# Reading a minibinder interface on a protein adenylyltransferase

A tryptophan stood out from one helix of the target, a protein adenylyltransferase, and several side chains of a 72-residue minibinder gathered around its ring. All effects on binding described here came from a model that predicts structures, so structures and outcomes alike were computed rather than measured.

Target sequence: MADAAEEQALSRARILARLRAHRQTLAEEFSVAELALFGSVARGEPEAGSDIDLMVVLSRPLGWDIVLLRDYLESLLGAPVDLVVRGGMERRPALWDRVSRELVYV

Starting binder: SSLASLLRVAKRFLENPGAQRKSRKLLRSPYGDPPPDDPDPEARRRFEANVERDQRALDRAKVIYLELRRQQ

Backbone model:
């Protein structure tokens, strides 16, 4: 009981550690220049069944390969991922104002 | 995208009918859907051309995937 509650409170840290451990593969295989958490996980408030919100900056366009990146991240994290490219967010100023204040970079 | 990676995407979308619609949102993000008042007059043309090119490549990959599957 106490271990489960503590484990939930640490879930952000575990997600960050897992992503950081694979940072080189993300950069080399998927052209990921920057990667950050946002949303409930970034705020330390993860909810069961909710997607992990990730923002990515790509060093080159991926086209449909971005679906394979999302698949890789979901496999790595064992949970659904809502993946958003920063350029798309920036074209939505109200969304960007909210998200940019809570980013946790990998 | 290589043909091998497009075939993996094609397989995913043909086996999961809702997946392509969900993934089009991701694809549009890398190219950025320009706002109506974007000062670059060709931004929408480039965006639509990129989307159309990528869609045609995926459609071709779907045909190839279905042919390969039929041979099994």
């Amino acid at each position: 009981m106490a271990d489960a509650a503590e484990e939930q409170a640490l879930s952000r840290a575990r997600i960050l550690a897992r992503l950081r451990a694979h940072r080189q593969t993300l950069a080399e295989e998927f052209s990921v220049a920057e990667l950050a958490l946002f949303g409930s996980v970034a705020r330390g408030e993860p909810e069961a069944g909710s997607d992990i919100d990730l923002m990515v900056v790509l060093s080159r366009p991926l086209g449909w390969d971005i679906v394979l990146l999302r698949d890789y991240l979901e496999s790595l994290l064992g949970a659904p991922v809502d993946l958003v490219v920063r350029g798309g967010m920036e074209r939505r100023p109200a969304l960007w104002d909210r998200v940019s204040r809570e980013l946790v970079y990998v | 995208s290589s043909l091998a990676s497009l075939l993996r995407v094609a397989k995913r979308f043909l086996e999961n009918p809702g997946a392509q619609r969900k993934s089009r949102k991701l694809l549009r993000s890398p190219y950025g859907d320009p706002p109506p008042d974007d000062p670059d007059p060709e931004a929408r043309r480039r965006f639509e051309a990129n989307v159309e090119r990528d869609q045609r490549a995926l459609d071709r990959a779907k045909v190839i995937y279905l042919e390969l599957r039929r041979q099994q």

That tryptophan was the target's W64. The binder's first helix lay against it and the nearby L68, the second reached across to the target's I66, R70 and V85, and the third also touched W64. A binder loop met the target's R91. Each design below made one substitution in the working design, meaning the best so far, and was compared with it.

## The first two helices and the surface around W64

The first substitution, R8->K, replaced a first-helix arginine that rested on the target's L68. It was predicted to be harmless and was not kept. Lysine leaned on the same leucine, probably because both side chains offer a long hydrocarbon stem.

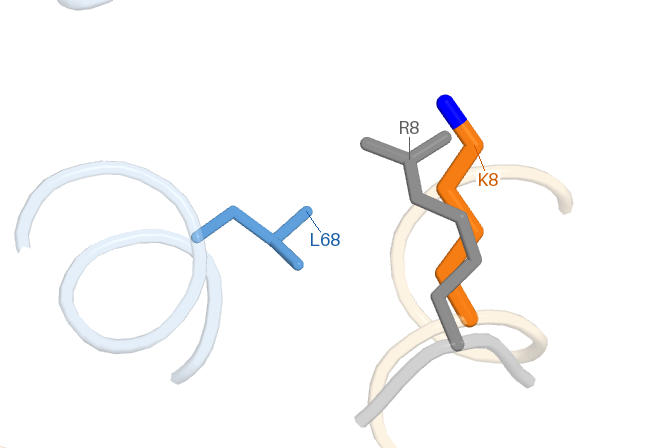
R8->K is shown beside the target's L68, with the old side chain gray, the new one orange and the target blue. These views use one predicted model apiece and draw its polar contacts as dashes; the text counts only contacts that most of the models share.

R24->G removed a second-helix side chain that had no consistent partner on the target. This was predicted to be very harmful, and arginine stayed. The binder could no longer be placed on the target with confidence. Direct contacts did not explain this, though flexible glycine may have destabilized the helix.

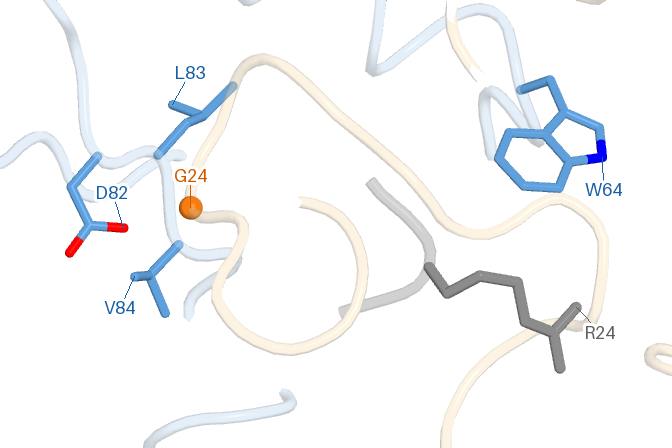
R24->G is overlaid on the earlier pose, with target residues W64, D82, L83 and V84.

R8->V returned to the arginine lying against the target's L68. Predicted binding was about unchanged, so the working design stood. The shorter valine only grazed L68, and the binder's R12 no longer sat near the like-charged target R70. Close packing at position 8 seemed dispensable.

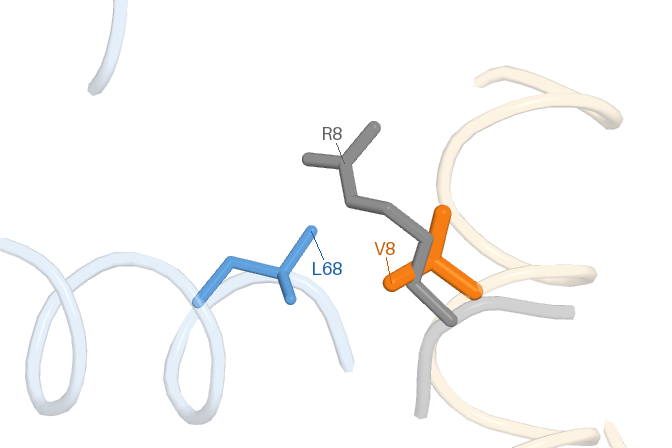
R8->V appears next to the target's L68.

In the second helix, S23->E replaced a serine that hydrogen-bonded to the target's R70. The substitution was predicted to be neutral and was set aside. Glutamate formed a salt bridge with R70 and touched the target's V67, while the binder's L6 left W64. These changes may have offset each other.

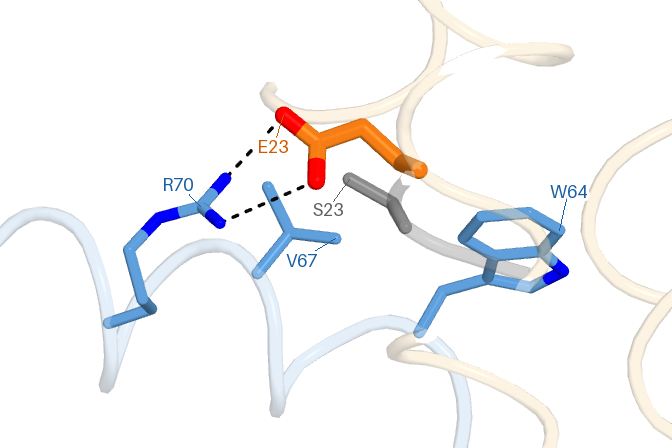
S23->E is drawn with target residues W64, V67 and R70.

## The second helix and the hydrophobic patch beneath it

L27->F altered a leucine that sat against the target's G63 and W64. It was predicted to improve binding and entered the working design. Phenylalanine touched the same residues. Its flat ring may have fitted that surface better, but the contacts alone did not explain the gain.

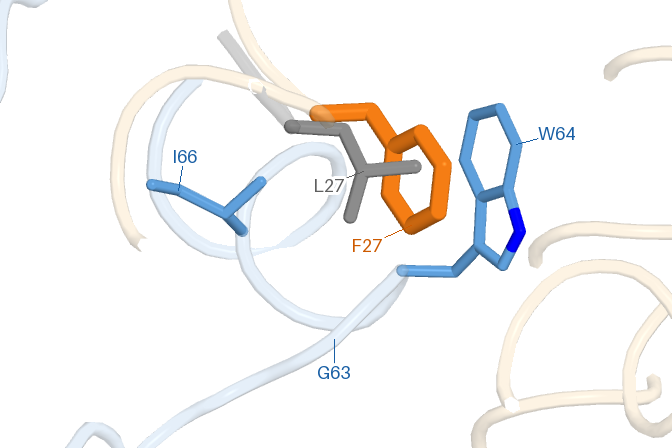
L27->F is shown with the target's G63, W64 and I66.

Next door, L26->F changed a leucine nestled among the target's I66, R70 and L83. It was predicted to impair binding, and leucine was retained. The ring touched the target's R70 and D82 but no longer I66 or L83. Although the binder's Y31 reached target P61, its S23 lost the hydrogen bond to R70 and its P30 left V85. Phenylalanine was probably too bulky for the leucine's niche and shifted the helix.

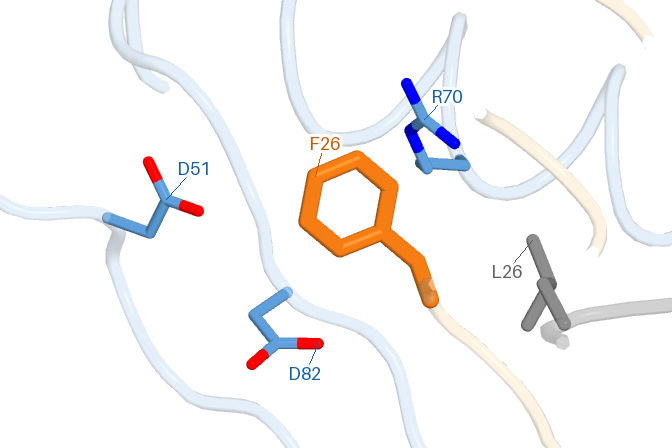
L26->F is shown near target residues D51, R70 and D82, with the old binder overlaid on the new pose.

P30->Q replaced a second-helix proline that contacted the target's L58, I66 and V85. This was predicted to be very helpful, and Q30 was carried forward with F27. Glutamine kept I66 and V85, added packing on the target's G63, and hydrogen-bonded to the target backbone at L62 and G63. The binder's Y31 also met P61, while its R12 stopped packing against D71 and its D54 lost a backbone hydrogen bond to W64. The likely advantage was glutamine's amide, which can satisfy backbone groups as a proline ring cannot.

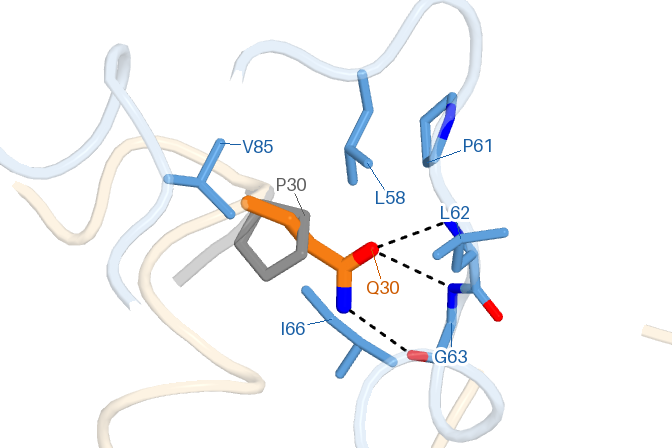
P30->Q is drawn among the target's L58, P61, L62, G63, I66 and V85.

## The loop by R91 and the adjoining helices

D33->Q removed the charge from a loop aspartate that now lay against the target's R92, forming a salt bridge and a backbone hydrogen bond. The design was predicted to bind about as well and was not adopted. Glutamine merely brushed the target's R91, and the binder's D38 lost its salt bridge to that arginine. Such charge pairs may have added little because water competes for them.

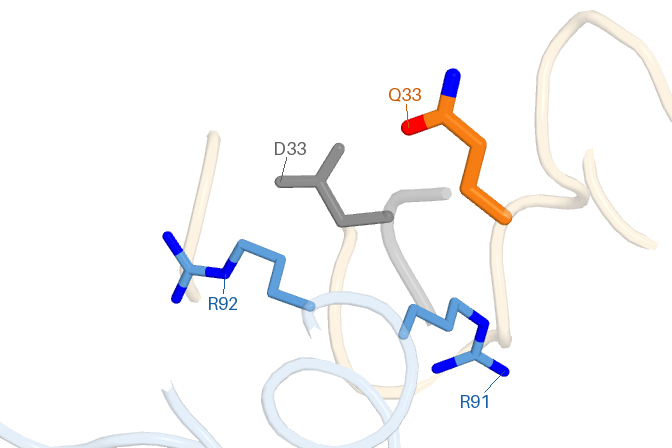
D33->Q appears with the target's R91 and R92.

F27->M exchanged the ring on the target's G63 and W64 for a flexible chain. It was predicted to be harmless, and F27 stayed. Methionine held W64 but not G63. The binder's L6, R24 and D54 gained contacts with W64, whereas its F13, Q20 and Q30 lost packing on V67, W64 and G63, respectively, in what looked like an even trade.

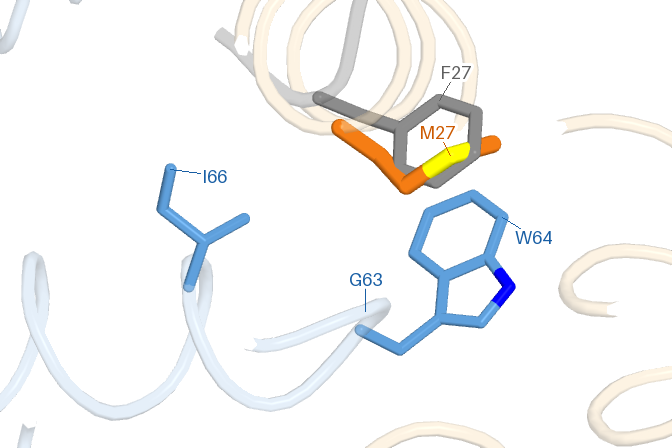
F27->M is shown against target residues G63, W64 and I66.

At the end of the second helix, Y31->F took the hydroxyl off a tyrosine resting on the target's P61. Predicted binding held steady, and tyrosine remained. Phenylalanine covered P61 too, suggesting that the ring supplied this contact.

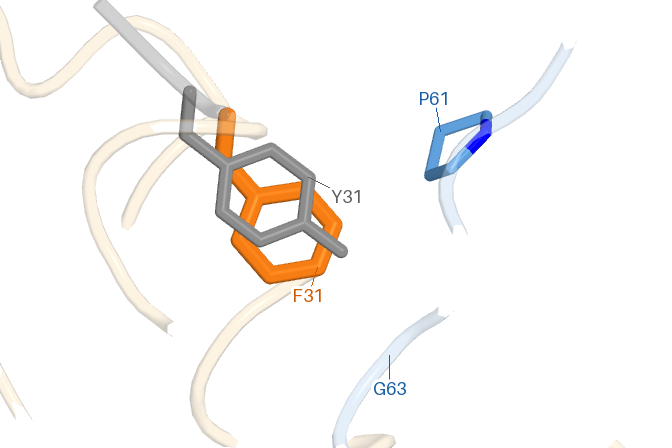
Y31->F is drawn beside the target's P61 and G63.

G32->T gave a side chain to a loop glycine that skimmed the target's G87, G88, R91 and R92. Its predicted effect was neutral, leaving the working design in place. Threonine only grazed R91. The binder's Q30 traded packing on G63 for target L58, its Q55 hydrogen-bonded to W64, and its D38 lost the R91 salt bridge, apparently with no net benefit.

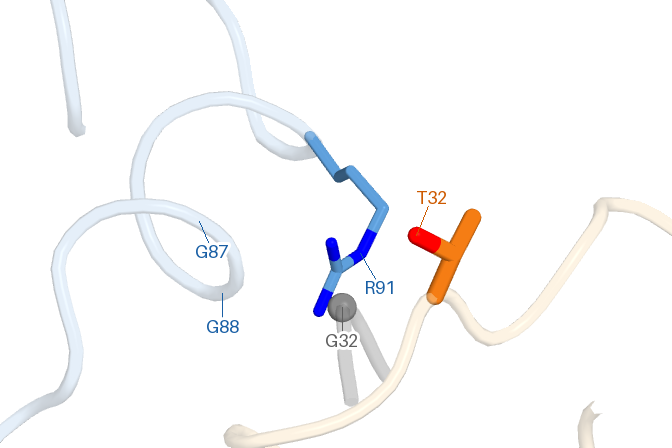
G32->T is shown near target residues G87, G88 and R91.

In the third helix, A43->Q lengthened an alanine that scarcely reached the target's R91. This was predicted to be harmless but was not kept. Glutamine found no lasting partner, although the backbone of binder D33 gained a hydrogen bond to R91. The position was probably too peripheral to matter.

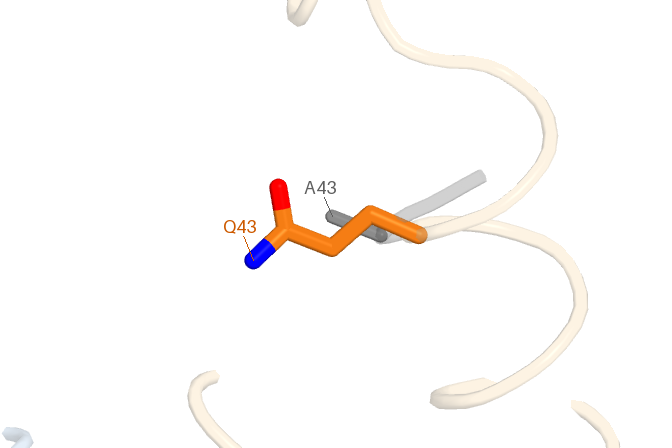
A43->Q is shown with the old binder superimposed on the new pose and no target residue close enough to draw.

D40->G changed a loop aspartate with no regular target contact. Binding was predicted to stay much the same, and aspartate was retained. Glycine likewise stayed clear, while the target's R91 exchanged its salt bridge with binder D38 for a hydrogen bond to the backbone of binder P34. The loop seemed to accommodate glycine more readily than the second helix had.

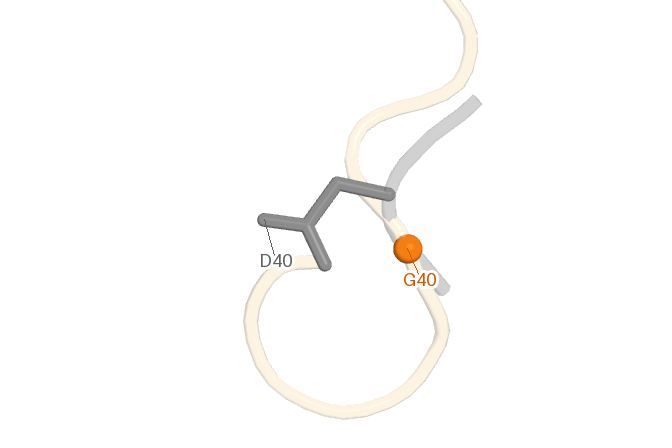
D40->G is shown with the old binder placed on the new pose and no target residue in range.

F27->N put a small polar residue where the ring met the target's G63 and W64. It was predicted to be harmless, and phenylalanine again stayed. Asparagine still touched W64. The binder's S1 swapped its hydrogen bonds for packing on target D65, its F13 left V67, and its Q30 and D54 reached target L58 and G63, respectively. An aromatic ring was evidently not essential here.

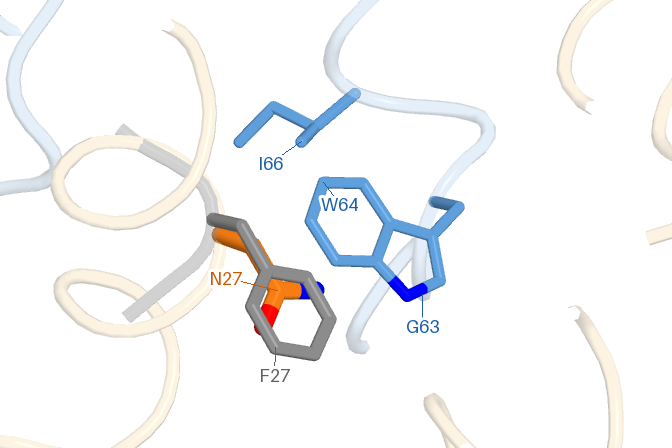
F27->N appears with the target's G63, W64 and I66.

D33->G stripped away the loop side chain paired with the target's R92. The prediction showed no real change in binding, so D33 remained. Glycine made no stable contact, the binder's D38 lost its salt bridge to R91, and its Q30 touched target L58. The loop's charge pairs again looked optional.

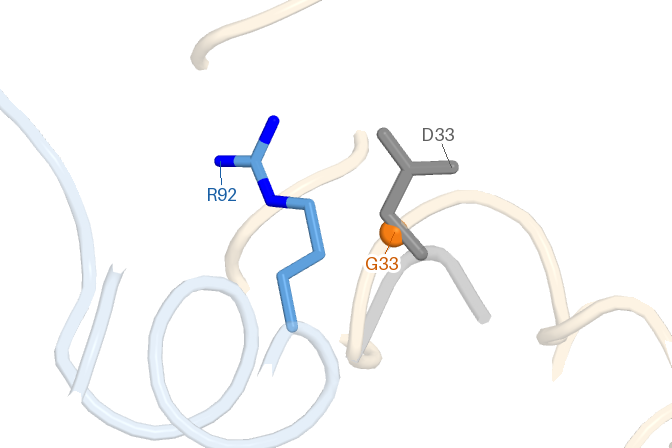
D33->G is drawn beside the target's R92.

F27->W enlarged the ring lying on the target's G63 and W64. This was predicted to be neutral and was not carried forward. Tryptophan kept those partners, and the binder's D54 regained its backbone hydrogen bond to W64. Since methionine, asparagine and tryptophan all matched phenylalanine, neither size nor hydrophobicity explained its edge over leucine.

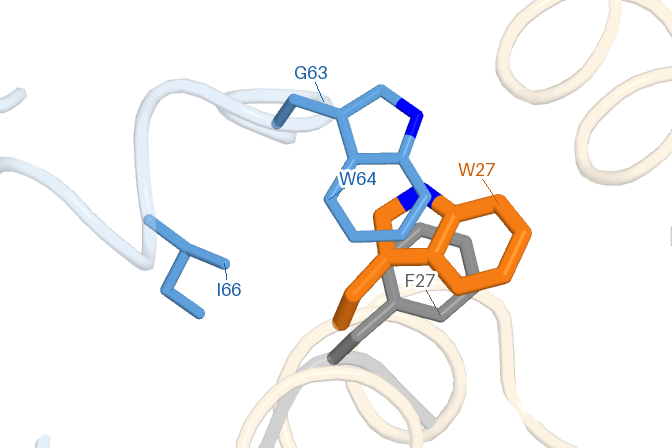
F27->W is shown with target residues G63, W64 and I66.

P35->F replaced a loop proline that leaned on the target's R91. It was predicted to be harmless, and proline stayed. Phenylalanine leaned on the same arginine, so its larger surface apparently found nothing more to hold.

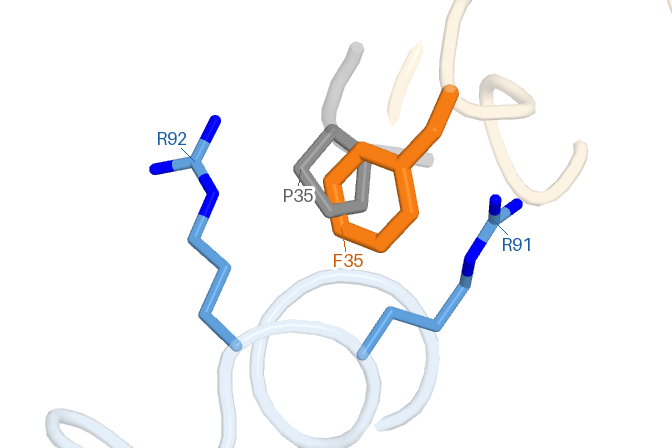
P35->F appears alongside the target's R91 and R92.

## The target strand at V85

S29->F changed a second-helix serine that touched the target's V85, hydrogen-bonded to its backbone, and shared a backbone-to-backbone hydrogen bond with target G88. The substitution was predicted to improve binding and was kept. Phenylalanine gave up the bond to V85, preserved the one to G88, and spread across the target's V84, V85, G88, M89 and R92. Covering this broader, largely nonpolar surface probably outweighed the lost hydrogen bond.

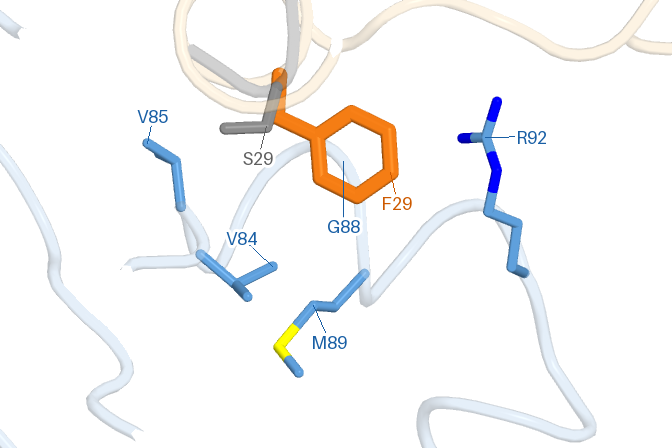
S29->F is drawn among target residues V84, V85, G88, M89 and R92.

## The whole interface

The best design carried L27->F/S29->F/P30->Q. It was predicted to bind far better than the starting binder, with a confidently modelled interface.

Final binder: SSLASLLRVAKRFLENPGAQRKSRKLFRFQYGDPPPDDPDPEARRRFEANVERDQRALDRAKVIYLELRRQQ

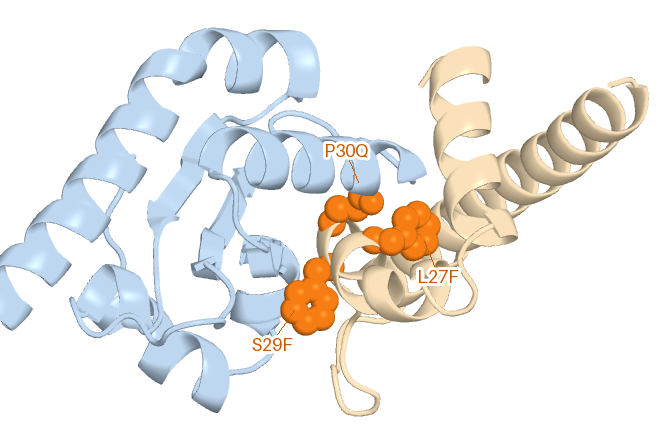
The final complex is shown with the target pale blue, the binder pale orange and the side chains changed by L27->F/S29->F/P30->Q as orange spheres.

The predictions favored a binder whose second helix spanned the target from W64 to the V85 strand. That meant leucine at 26 for the niche by target I66 and L83, a broad hydrophobic side chain at 29 over V84 and M89, and glutamine at 30 to hydrogen-bond with the backbone of L62 and G63. Position 27 did better with phenylalanine than leucine but accepted quite different residues, all touching W64. The binder's V9, F13, Q20 and L58 also surrounded that tryptophan, and its S5 and R12 paired with target D65 and D71, though none of these was varied.

The predictions were largely indifferent to the substitutions at binder positions 8, 23, 31 and 43 and in the loop, even when salt bridges came or went. They argued against a bulky ring at 26, and against glycine at 24, a helix position that mattered despite having no steady contact with the target.